Side-chain changes in a nanobody against a Flavobacteriaceae lipocalin-like protein

The target is a lipocalin-like domain-containing protein from Flavobacteriaceae, and the sequence used may represent just one domain. Its binding site spans several strands, the adjoining loops and a helical segment, where aromatic and aliphatic side chains lie among acidic ones. Every structure and binding outcome described here comes from computation rather than experiment.

Target sequence: MKHILFLACILISVSAYSQTEKELIGKWHLIGFTTPEGNKKSIQEEFGTTEVYQIFYKDHVFVSTIGDEEYSGTWELKDNNKELEIETDDGPLRFHVVYADKKKRTISNGMLGTLEYVRAANE

The binder is a nanobody (VHH) of 117 residues, with the starting sequence: QVQLVESGGGLVQSGDSLRLSCTASGRTFGINIMGWYRQAPGKRRELVADITSEGRTLYADSVKGRFTISRDNTKDTVYLQMNSLKPEDTAVYYCNAQRGVVAAFYWGKGTQVTVSS

The two are predicted to dock like this:
């Protein structure tokens, strides 16, 4: 399975955060996507919808959605909760945790860039 | 759904070159990574090369300098130029497309590459 993590992470210095499992559990709405080159992308144009979510369950089930399409796997926090690993049938996808609190989280991956989420308010 | 169709595999001699191609069709919105993986008998599937829609590449150490990945976004096609092939490159090569934002992976059926000494 694919996963070669490109370990070039540009950290903005605030108090460093790791993601707690309690905070991570729940539904998250993608609101920001910036490429590794620094190009901010429109979610609507990139995915054909603004309804793009990650859902983390207490039993470590992971679900992601683009509109009406759904994908699943499992999640794990690693490296003292500084890394998020999402395991699928096709192998792991690893992200560095850049920022996290109860309402907002930012993760990054060297090939994908930076992804910003807010907790979904209606559920 | 996304369908991936590979071509270009075959049997070659050590030192030869091959070029693989893979075309994506269907709902291709949000595919931001395409690439090639390979699996030899008795081994795990491993990354060979990835390329983003903006042209950023990543190669396995074992193929750096010999293999080149490229992508034509107007044709939804990814290519793997494989030069200086070695017997250890023998494997089934799989095309992969990713909507990495949602951890969605799509796979082709694979194409056999066999390198004899």
């Amino acid at each position: 399975m694919k996963h070669i993590l490109f370990l070039a992470c540009i950290l903005i210095s605030v108090s460093a955060y790791s993601q707690t499992e309690k905070e991570l559990i729940g539904k998250w709405h993608l609101i920001g996507f910036t490429t590794p080159e620094g190009n901010k992308k429109s979610i609507q144009e990139e995915f054909g919808t603004t309804e793009v979510y990650q859902i983390f369950y207490k039993d470590h089930v992971f679900v992601s959605t683009i509109g009406d399409e759904e994908y699943s796997g499992t999640w794990e926090l690693k490296d003292n909760n500084k890394e998020l690993e999402i395991e699928t049938d096709d192998g792991p996808l690893r992200f560095h945790v850049v920022y996290a609190d109860k309402k907002k989280r930012t993760i990054s991956n060297g090939m994908l860039g930076t992804l910003e989420y807010v907790r979904a308010a209606n559920e | 759904q996304v369908q991936l169709v590979e071509s270009g595999g075959g049997l070659v001699q050590s030192g030869d070159s091959l070029r693989l191609s893979c075309t994506a069709s269907g709902r291709t919105f949000g595919i931001n990574i395409m690439g090639w993986y390979r699996q030899a008998p008795g081994k795990r599937r491993e990354l060979v090369a990835d390329i983003t829609s903006e042209g950023r590449t990543l190669y396995a150490d074992s193929v750096k300098g010999r293999f080149t990945i490229s992508r034509d976004n107007t044709k939804d096609t990814v290519y793997l130029q494989m030069n200086s092939l070695k017997p250890e490159d023998t494997a089934v090569y799989y095309c992969n497309a990713q909507r990495g934002v949602v951890a969605a992976f799509y796979w082709g059926k694979g194409t056999q590459v066999t390198v004899s000494s």

Numbering is sequential along each chain and follows no antibody scheme. All changes are in the binder, and each candidate is made from and compared with the baseline, the best design so far.

1. The candidate p.Gly30Ser/p.Glu54Asp alters CDR1 and CDR2. Gly30 makes a backbone hydrogen bond with target Glu46, while Glu54 packs on target Thr35, hydrogen-bonds to Asn39 and pairs with Lys41, close to the like-charged Glu37. One would expect this variant to bind more weakly than the baseline. It has no reliable pose. The shorter aspartate may fall short of its partners, or serine may strain the backbone.

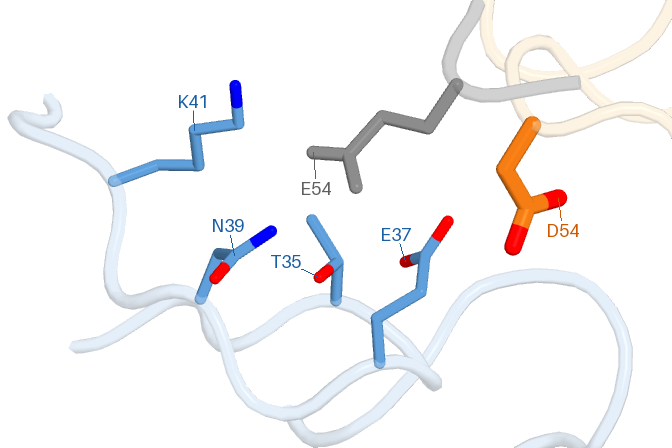
Binder p.Glu54Asp beside target Thr35, Glu37, Asn39 and Lys41, with the old side chain gray, the new one orange and target residues blue. Throughout, dashed lines are the polar contacts of just the one model drawn; the text goes by what most predictions agree on, which may be fewer bonds.

2. In p.Phe29Tyr/p.Arg56Gln/p.Leu58Thr, the original Phe29 rests on target Phe47. In CDR2, Arg56 packs on target Pro36 and forms a salt bridge with Glu37, and Leu58 contacts target Met111. Predicted binding is diminished, and the complex cannot be placed with confidence. Losing a complementary charge and making two hydrophobic positions more polar could each contribute.

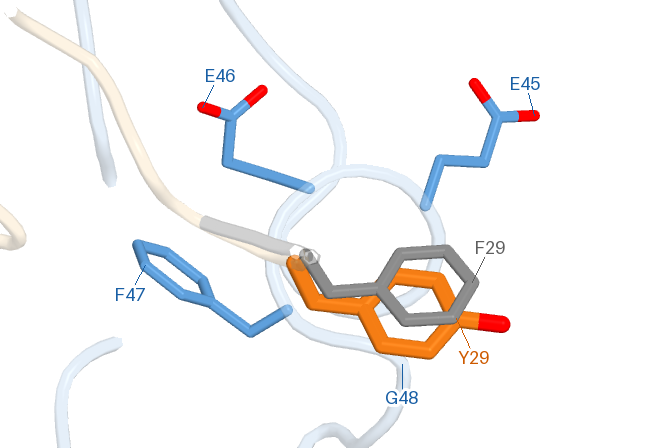
Binder p.Phe29Tyr near target Glu46, Phe47 and Gly48.

3. The changes p.Phe29Trp/p.Ile51Thr/p.Tyr106Arg replace the ring on target Phe47, a CDR2 residue grazing target Met111, and a CDR3 tyrosine that packs on and hydrogen-bonds to target Tyr71. Scored against the target, the variant shows a loss in predicted affinity. Its pose is uncertain, so neither the bulkier ring, the polar threonine nor the new charge can be singled out.

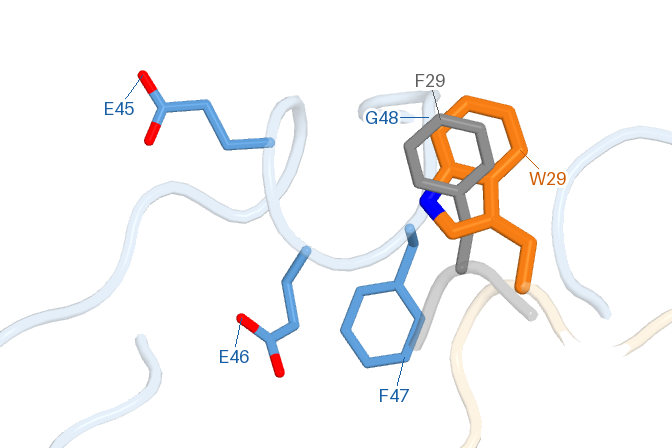
Binder p.Phe29Trp near target Glu46, Phe47 and Gly48.

4. The change p.Val102Ile enlarges a CDR3 residue that packs on target Ser64, Ile66 and Tyr71 and bonds to Ser64 through its backbone. Incorporating it is predicted to leave affinity about the same, and the baseline stays. Isoleucine keeps the hydrogen bond and the packing on target Ile66 and Tyr71, suggesting that the extra carbon fits but adds little.

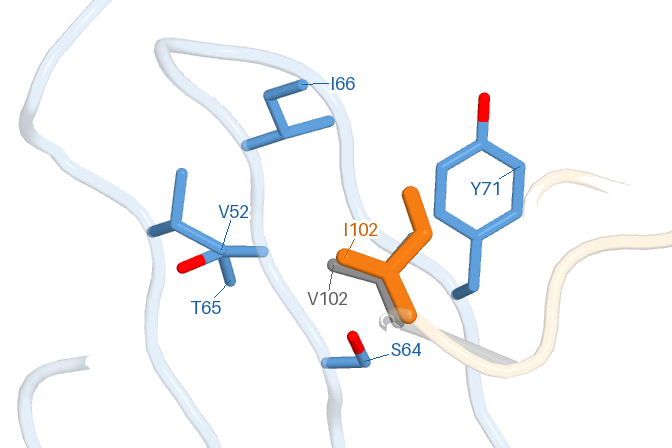
Binder p.Val102Ile among target Ser64, Ile66 and Tyr71.

5. In p.Arg27Asn/p.Arg99Leu/p.Gly100Ile, both original arginines form salt bridges with target Glu69, and Arg99 also contacts target Ile66 and Tyr71. Gly100, in CDR3, only skims target Leu93, Phe95 and Leu112. The computed verdict is a gain, and this becomes the baseline. Ile100 packs on target Phe95 and Leu112, Asn27 hydrogen-bonds to target Glu69, and Leu99 makes little contact. Binder Ile33 leaves target Leu112. Filling a hydrophobic space may outweigh the lost salt bridges, although no change is tested alone.

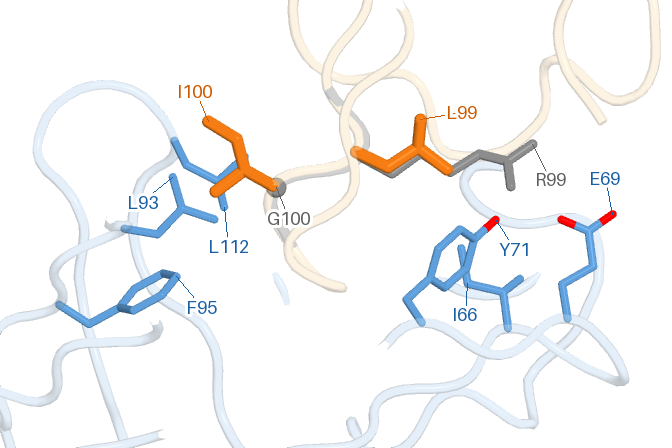
Binder p.Gly100Ile/p.Arg99Leu with target Ile66, Tyr71, Leu93, Phe95 and Leu112.

6. The pair p.Asn32Met/p.Thr52Asn replaces a CDR1 residue that hydrogen-bonds to target Glu46 and packs on Leu112, and a CDR2 residue lying against target Met111. When introduced, it improves predicted binding and is carried forward. Asn52 keeps the packing and adds a hydrogen bond to the target Met111 backbone, while Met32 has no lasting contact. CDR1 rearranges: Phe29 and Gly30 give up their contacts, and Ile31 settles on target Phe33, Glu46 and Phe47. Either the new bond or this repacking could explain the gain.

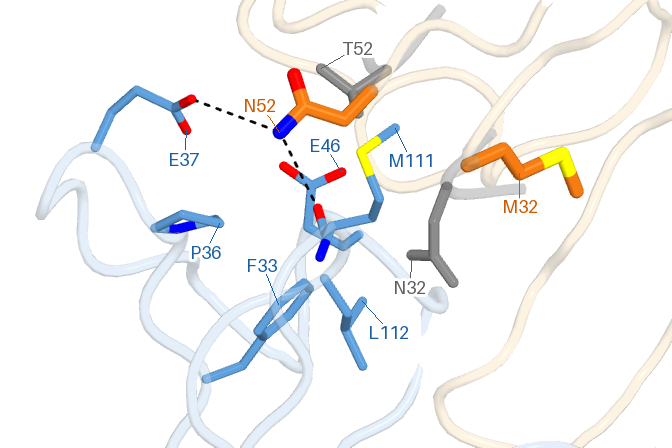
Binder p.Thr52Asn/p.Asn32Met with target Phe33, Glu46, Met111 and Leu112.

7. The candidate p.Asn27Arg/p.Asn52Ser restores arginine at a position now just brushing target Glu46, and shortens the residue bonded to the target Met111 backbone. One would expect it to bind far more weakly than the baseline. Arg27 remains peripheral. Ser52 still packs on target Met111 but lacks the hydrogen bond, and binder Arg56 loses contact with that methionine. Position 52 is thus the likelier cause.

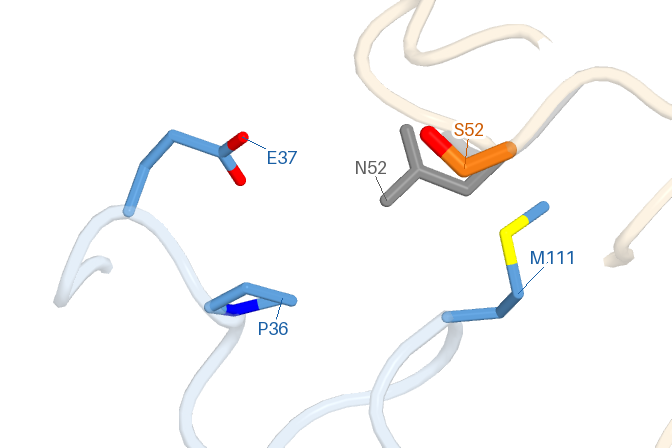
Binder p.Asn52Ser beside target Pro36, Glu37 and Met111.

8. The change p.Thr28Tyr concerns a CDR1 residue that scarcely reaches target Glu46 and Phe47. Predicted binding is enhanced, and the mutant becomes the baseline. Tyr28 packs on target Phe47, Ile66 and Glu69 and hydrogen-bonds to Glu69, although binder Tyr106 loses its bond to target Tyr71. A long aromatic side chain with a polar tip apparently suits this hydrophobic patch with an acidic edge.

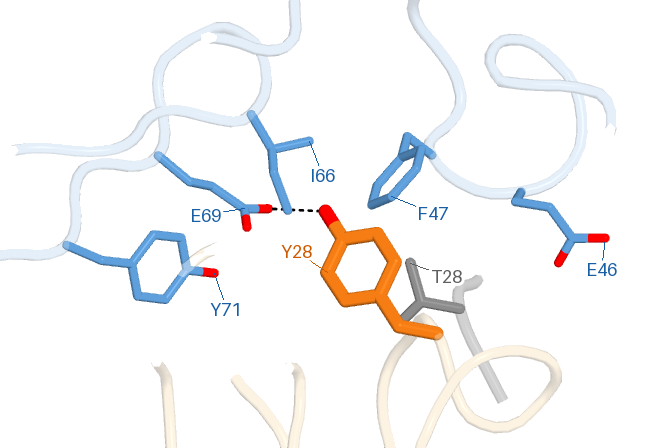
Binder p.Thr28Tyr among target Phe47, Ile66 and Glu69.

9. In p.Phe29Leu/p.Ile33Val/p.Leu58Ile, Phe29 starts with no stable target contact, Ile33 packs on target Met111 and Leu112, and Leu58 touches Met111 lightly. The variant shows a gain in computed affinity and is adopted as the baseline. Leu29 stays off the interface, while Val33 and Ile58 both pack on target Met111. Binder Ile100 gains target Asn109, and binder Phe105 loses target Thr88. A closer fit around the methionine is a plausible shared effect.

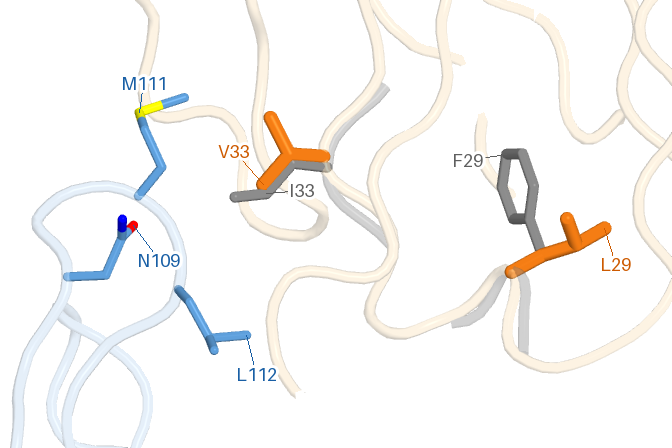
Binder p.Ile33Val/p.Phe29Leu with target Asn109, Met111 and Leu112.

10. The changes p.Tyr28Asn/p.Gly30Tyr/p.Glu54Asn replace the ring on target Phe47, Ile66 and Glu69, a glycine grazing target Glu46, and a glutamate now hydrogen-bonded to target Thr35 and Asn39. Incorporating them is predicted to reduce affinity sharply. Asn28 hardly reaches target Ile66, Tyr30 contacts target Lys41 and Glu46, and Asn54 bonds to target Glu37 instead. These new contacts seemingly cannot replace those lost, notably the packing of Tyr28.

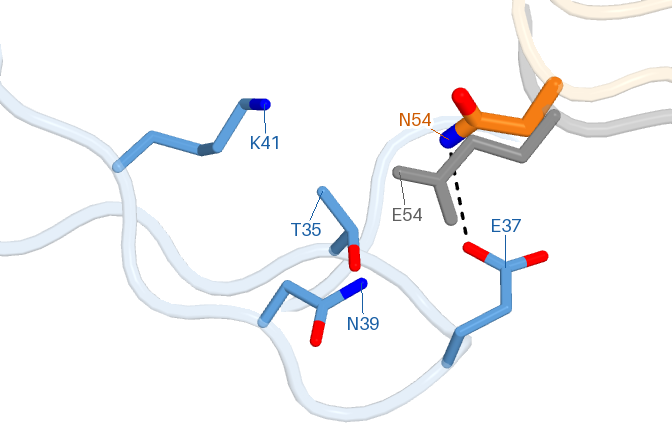
Binder p.Glu54Asn beside target Thr35, Glu37 and Asn39.

11. The pair p.Ile100Arg/p.Ala103Ser alters CDR3, where Ile100 packs on target Leu93, Phe95, Asn109 and Leu112, and Ala103 on target Ile86. The predicted verdict is a large loss, with no trustworthy pose. Both changes bring polar groups to largely hydrophobic surfaces, and burying the arginine's charge is probably the greater cost.

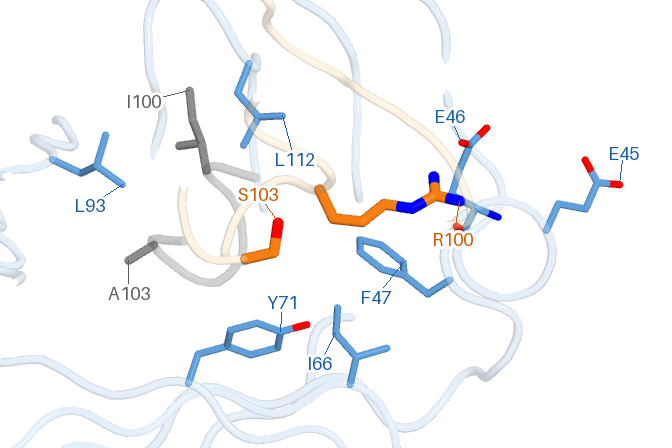
Binder p.Ile100Arg/p.Ala103Ser laid onto the baseline pose, with target Phe47, Tyr71, Leu93 and Leu112.

12. The change p.Phe105Leu replaces a CDR3 ring lying on target Asp90 and Leu93. When introduced, it severely impairs predicted binding. Leu105 retains only target Leu93. Despite some new contacts elsewhere, binder Tyr28 loses its packing on target Phe47 and Ile66 and its bond to Glu69. The broad ring may therefore help seat the whole binder.

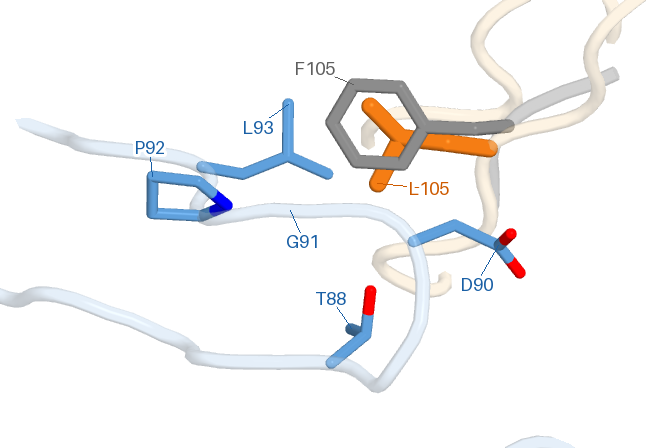
Binder p.Phe105Leu beside target Asp90, Pro92 and Leu93.

13. The candidate p.Tyr28Leu/p.Glu54Lys/p.Phe105Asp removes the rings on target Phe47 and Leu93 and reverses the charge beside target Thr35, Glu37 and Asn39. One would expect it to bind much more weakly, and no dependable pose emerges. Lysine might complement target Glu37, but both rings are gone and binder Asp105 would probably be repelled by target Asp90.

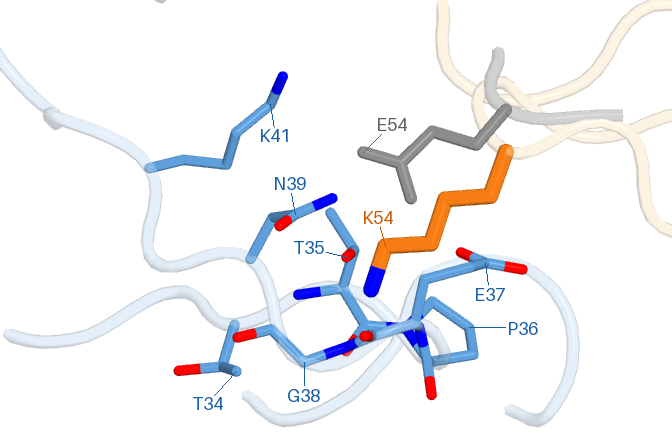
Binder p.Glu54Lys laid onto the baseline pose, near target Thr35, Glu37, Asn39 and Lys41.

14. The change p.Val33Leu lengthens a CDR1 residue packed on target Met111. Predicted binding is greatly diminished. Leu33 touches both target Met111 and Leu112, as the earlier isoleucine did, so the contacts do not explain the loss. The position may prefer the branching next to the backbone that valine and isoleucine share.

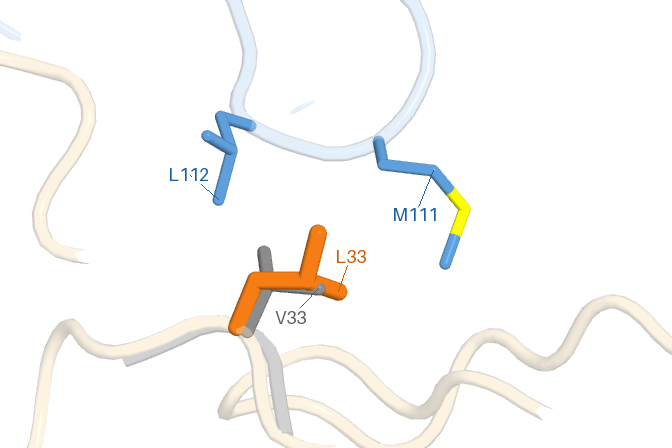
Binder p.Val33Leu against target Met111 and Leu112.

15. In p.Asn52Asp/p.Val102Thr, the original residues are the asparagine bonded to the target Met111 backbone and the valine on target Ser64, Ile66 and Tyr71. The variant shows a large loss in computed affinity and cannot be confidently positioned. Both changes preserve shape, which points to chemistry: aspartate cannot donate a side-chain hydrogen bond, and threonine puts a hydroxyl against mostly nonpolar neighbours.

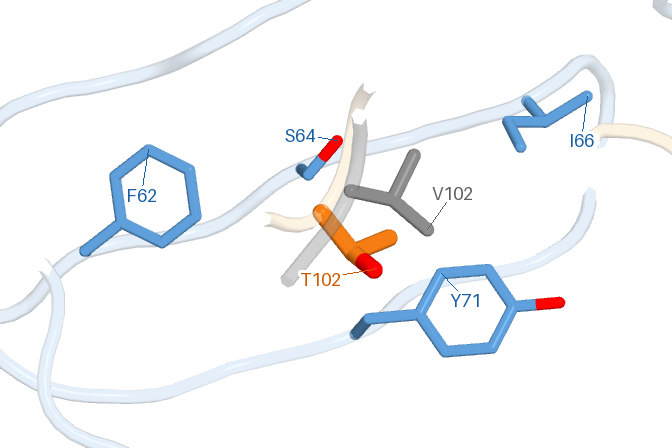
Binder p.Val102Thr among target Ser64, Ile66 and Tyr71.

16. The changes p.Ile31Gly/p.Ile51Val/p.Glu54Leu affect the packing on target Phe33, Glu46 and Phe47, a marginal contact with target Met111, and the hydrogen bonds to target Thr35 and Asn39. Incorporating them is predicted to make little difference, so the baseline stands. Gly31 bonds to target Glu46 through its backbone, Val51 stays marginal, and Leu54 packs on target Thr35. Binder Tyr28 trades target Phe47 and its Glu69 bond for Thr49 and Gly67. New contacts apparently offset the lost ones, so neither Ile31 nor Glu54 seems indispensable.

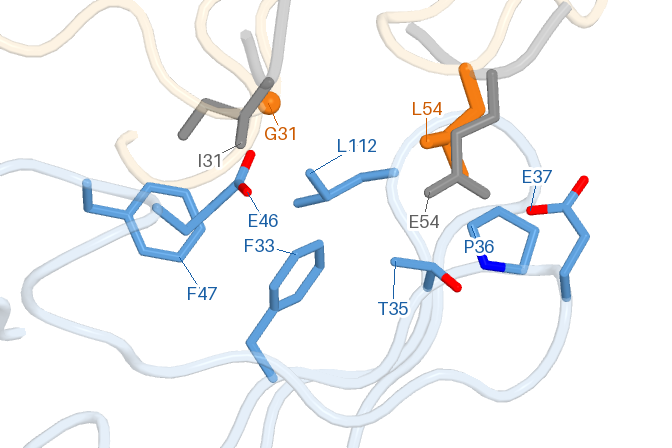
Binder p.Glu54Leu/p.Ile31Gly with target Phe33, Thr35, Glu46 and Phe47.

17. The candidate p.Asn52His/p.Glu54Leu/p.Arg56Leu replaces the CDR2 residues that bond to target Met111, Thr35 and Asn39 and form the salt bridge with target Glu37. The computed verdict is a large loss, and the pose is unresolved. Since Leu54 is tolerated in candidate 16, albeit in another context, suspicion falls on the bulkier His52 and the missing arginine.

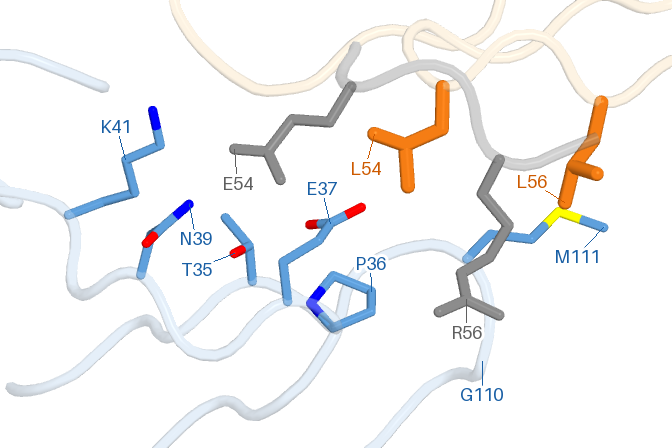
Binder p.Glu54Leu/p.Arg56Leu near target Thr35, Pro36, Glu37 and Met111.

18. The pair p.Asn52Met/p.Ala104Ile replaces the hydrogen-bonding partner of target Met111 and a small CDR3 residue resting on target Tyr71. When introduced, it strongly impairs predicted binding, leaving no credible pose. Methionine cannot make the asparagine's bond and isoleucine may crowd the tyrosine, but these effects cannot be separated.

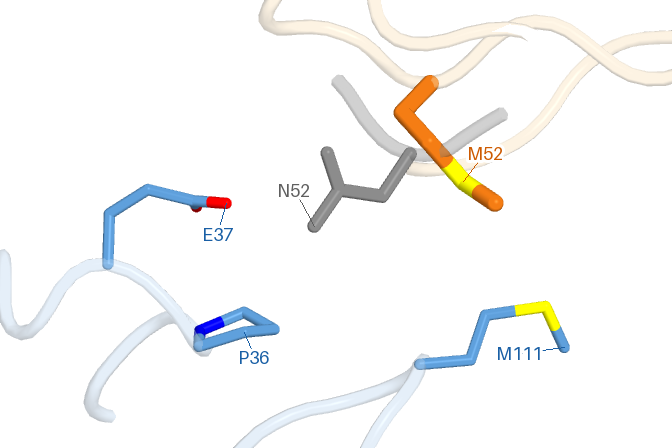
Binder p.Asn52Met beside target Pro36, Glu37 and Met111.

The best design overall is candidate 9, which accumulates the changes of candidates 5, 6, 8 and 9. It is predicted to bind far better than the starting nanobody, with a confidently modelled interface.

Final sequence: QVQLVESGGGLVQSGDSLRLSCTASGNYLGIMVMGWYRQAPGKRRELVADINSEGRTIYADSVKGRFTISRDNTKDTVYLQMNSLKPEDTAVYYCNAQLIVVAAFYWGKGTQVTVSS

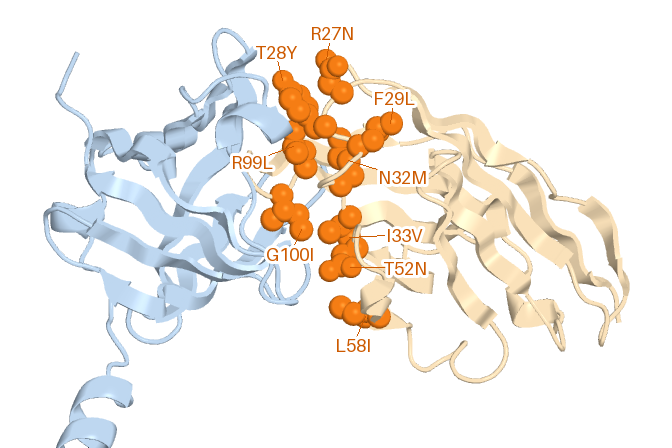
The final complex, with the target pale blue, the binder pale orange and side chains that differ from the start as orange spheres.

The predictions favor a hydrophobic CDR3 flanked by well-placed rings and hydrogen bonds. Binder Ile100 and Val101 cover the target surface around Phe47, Leu93, Phe95, Leu112 and Leu115, and position 102 accepts valine or isoleucine against target Ile66 and Tyr71. Small alanines at binder positions 103 and 104 complete this packing, and framework Trp107 bonds to target Asp90. The clearest evidence, from single changes, favors tyrosine at binder position 28 beside target Phe47, Ile66 and Glu69, phenylalanine at 105 over target Asp90 and Leu93, and valine over leucine at 33.

Around target Met111, the predictions favor a neutral hydrogen-bond donor of asparagine's size at binder position 52, supported by Ile58 and by Arg56, which pairs with target Glu37. These preferences rest on combined changes and are less certain. Binder positions 31 and 54 allow some latitude, and salt bridges to target Glu69 appear dispensable. The models argue against adding charge or polarity to the hydrophobic part of CDR3, giving up the rings at 28 and 105, and replacing Asn52 with serine, aspartate or a larger residue.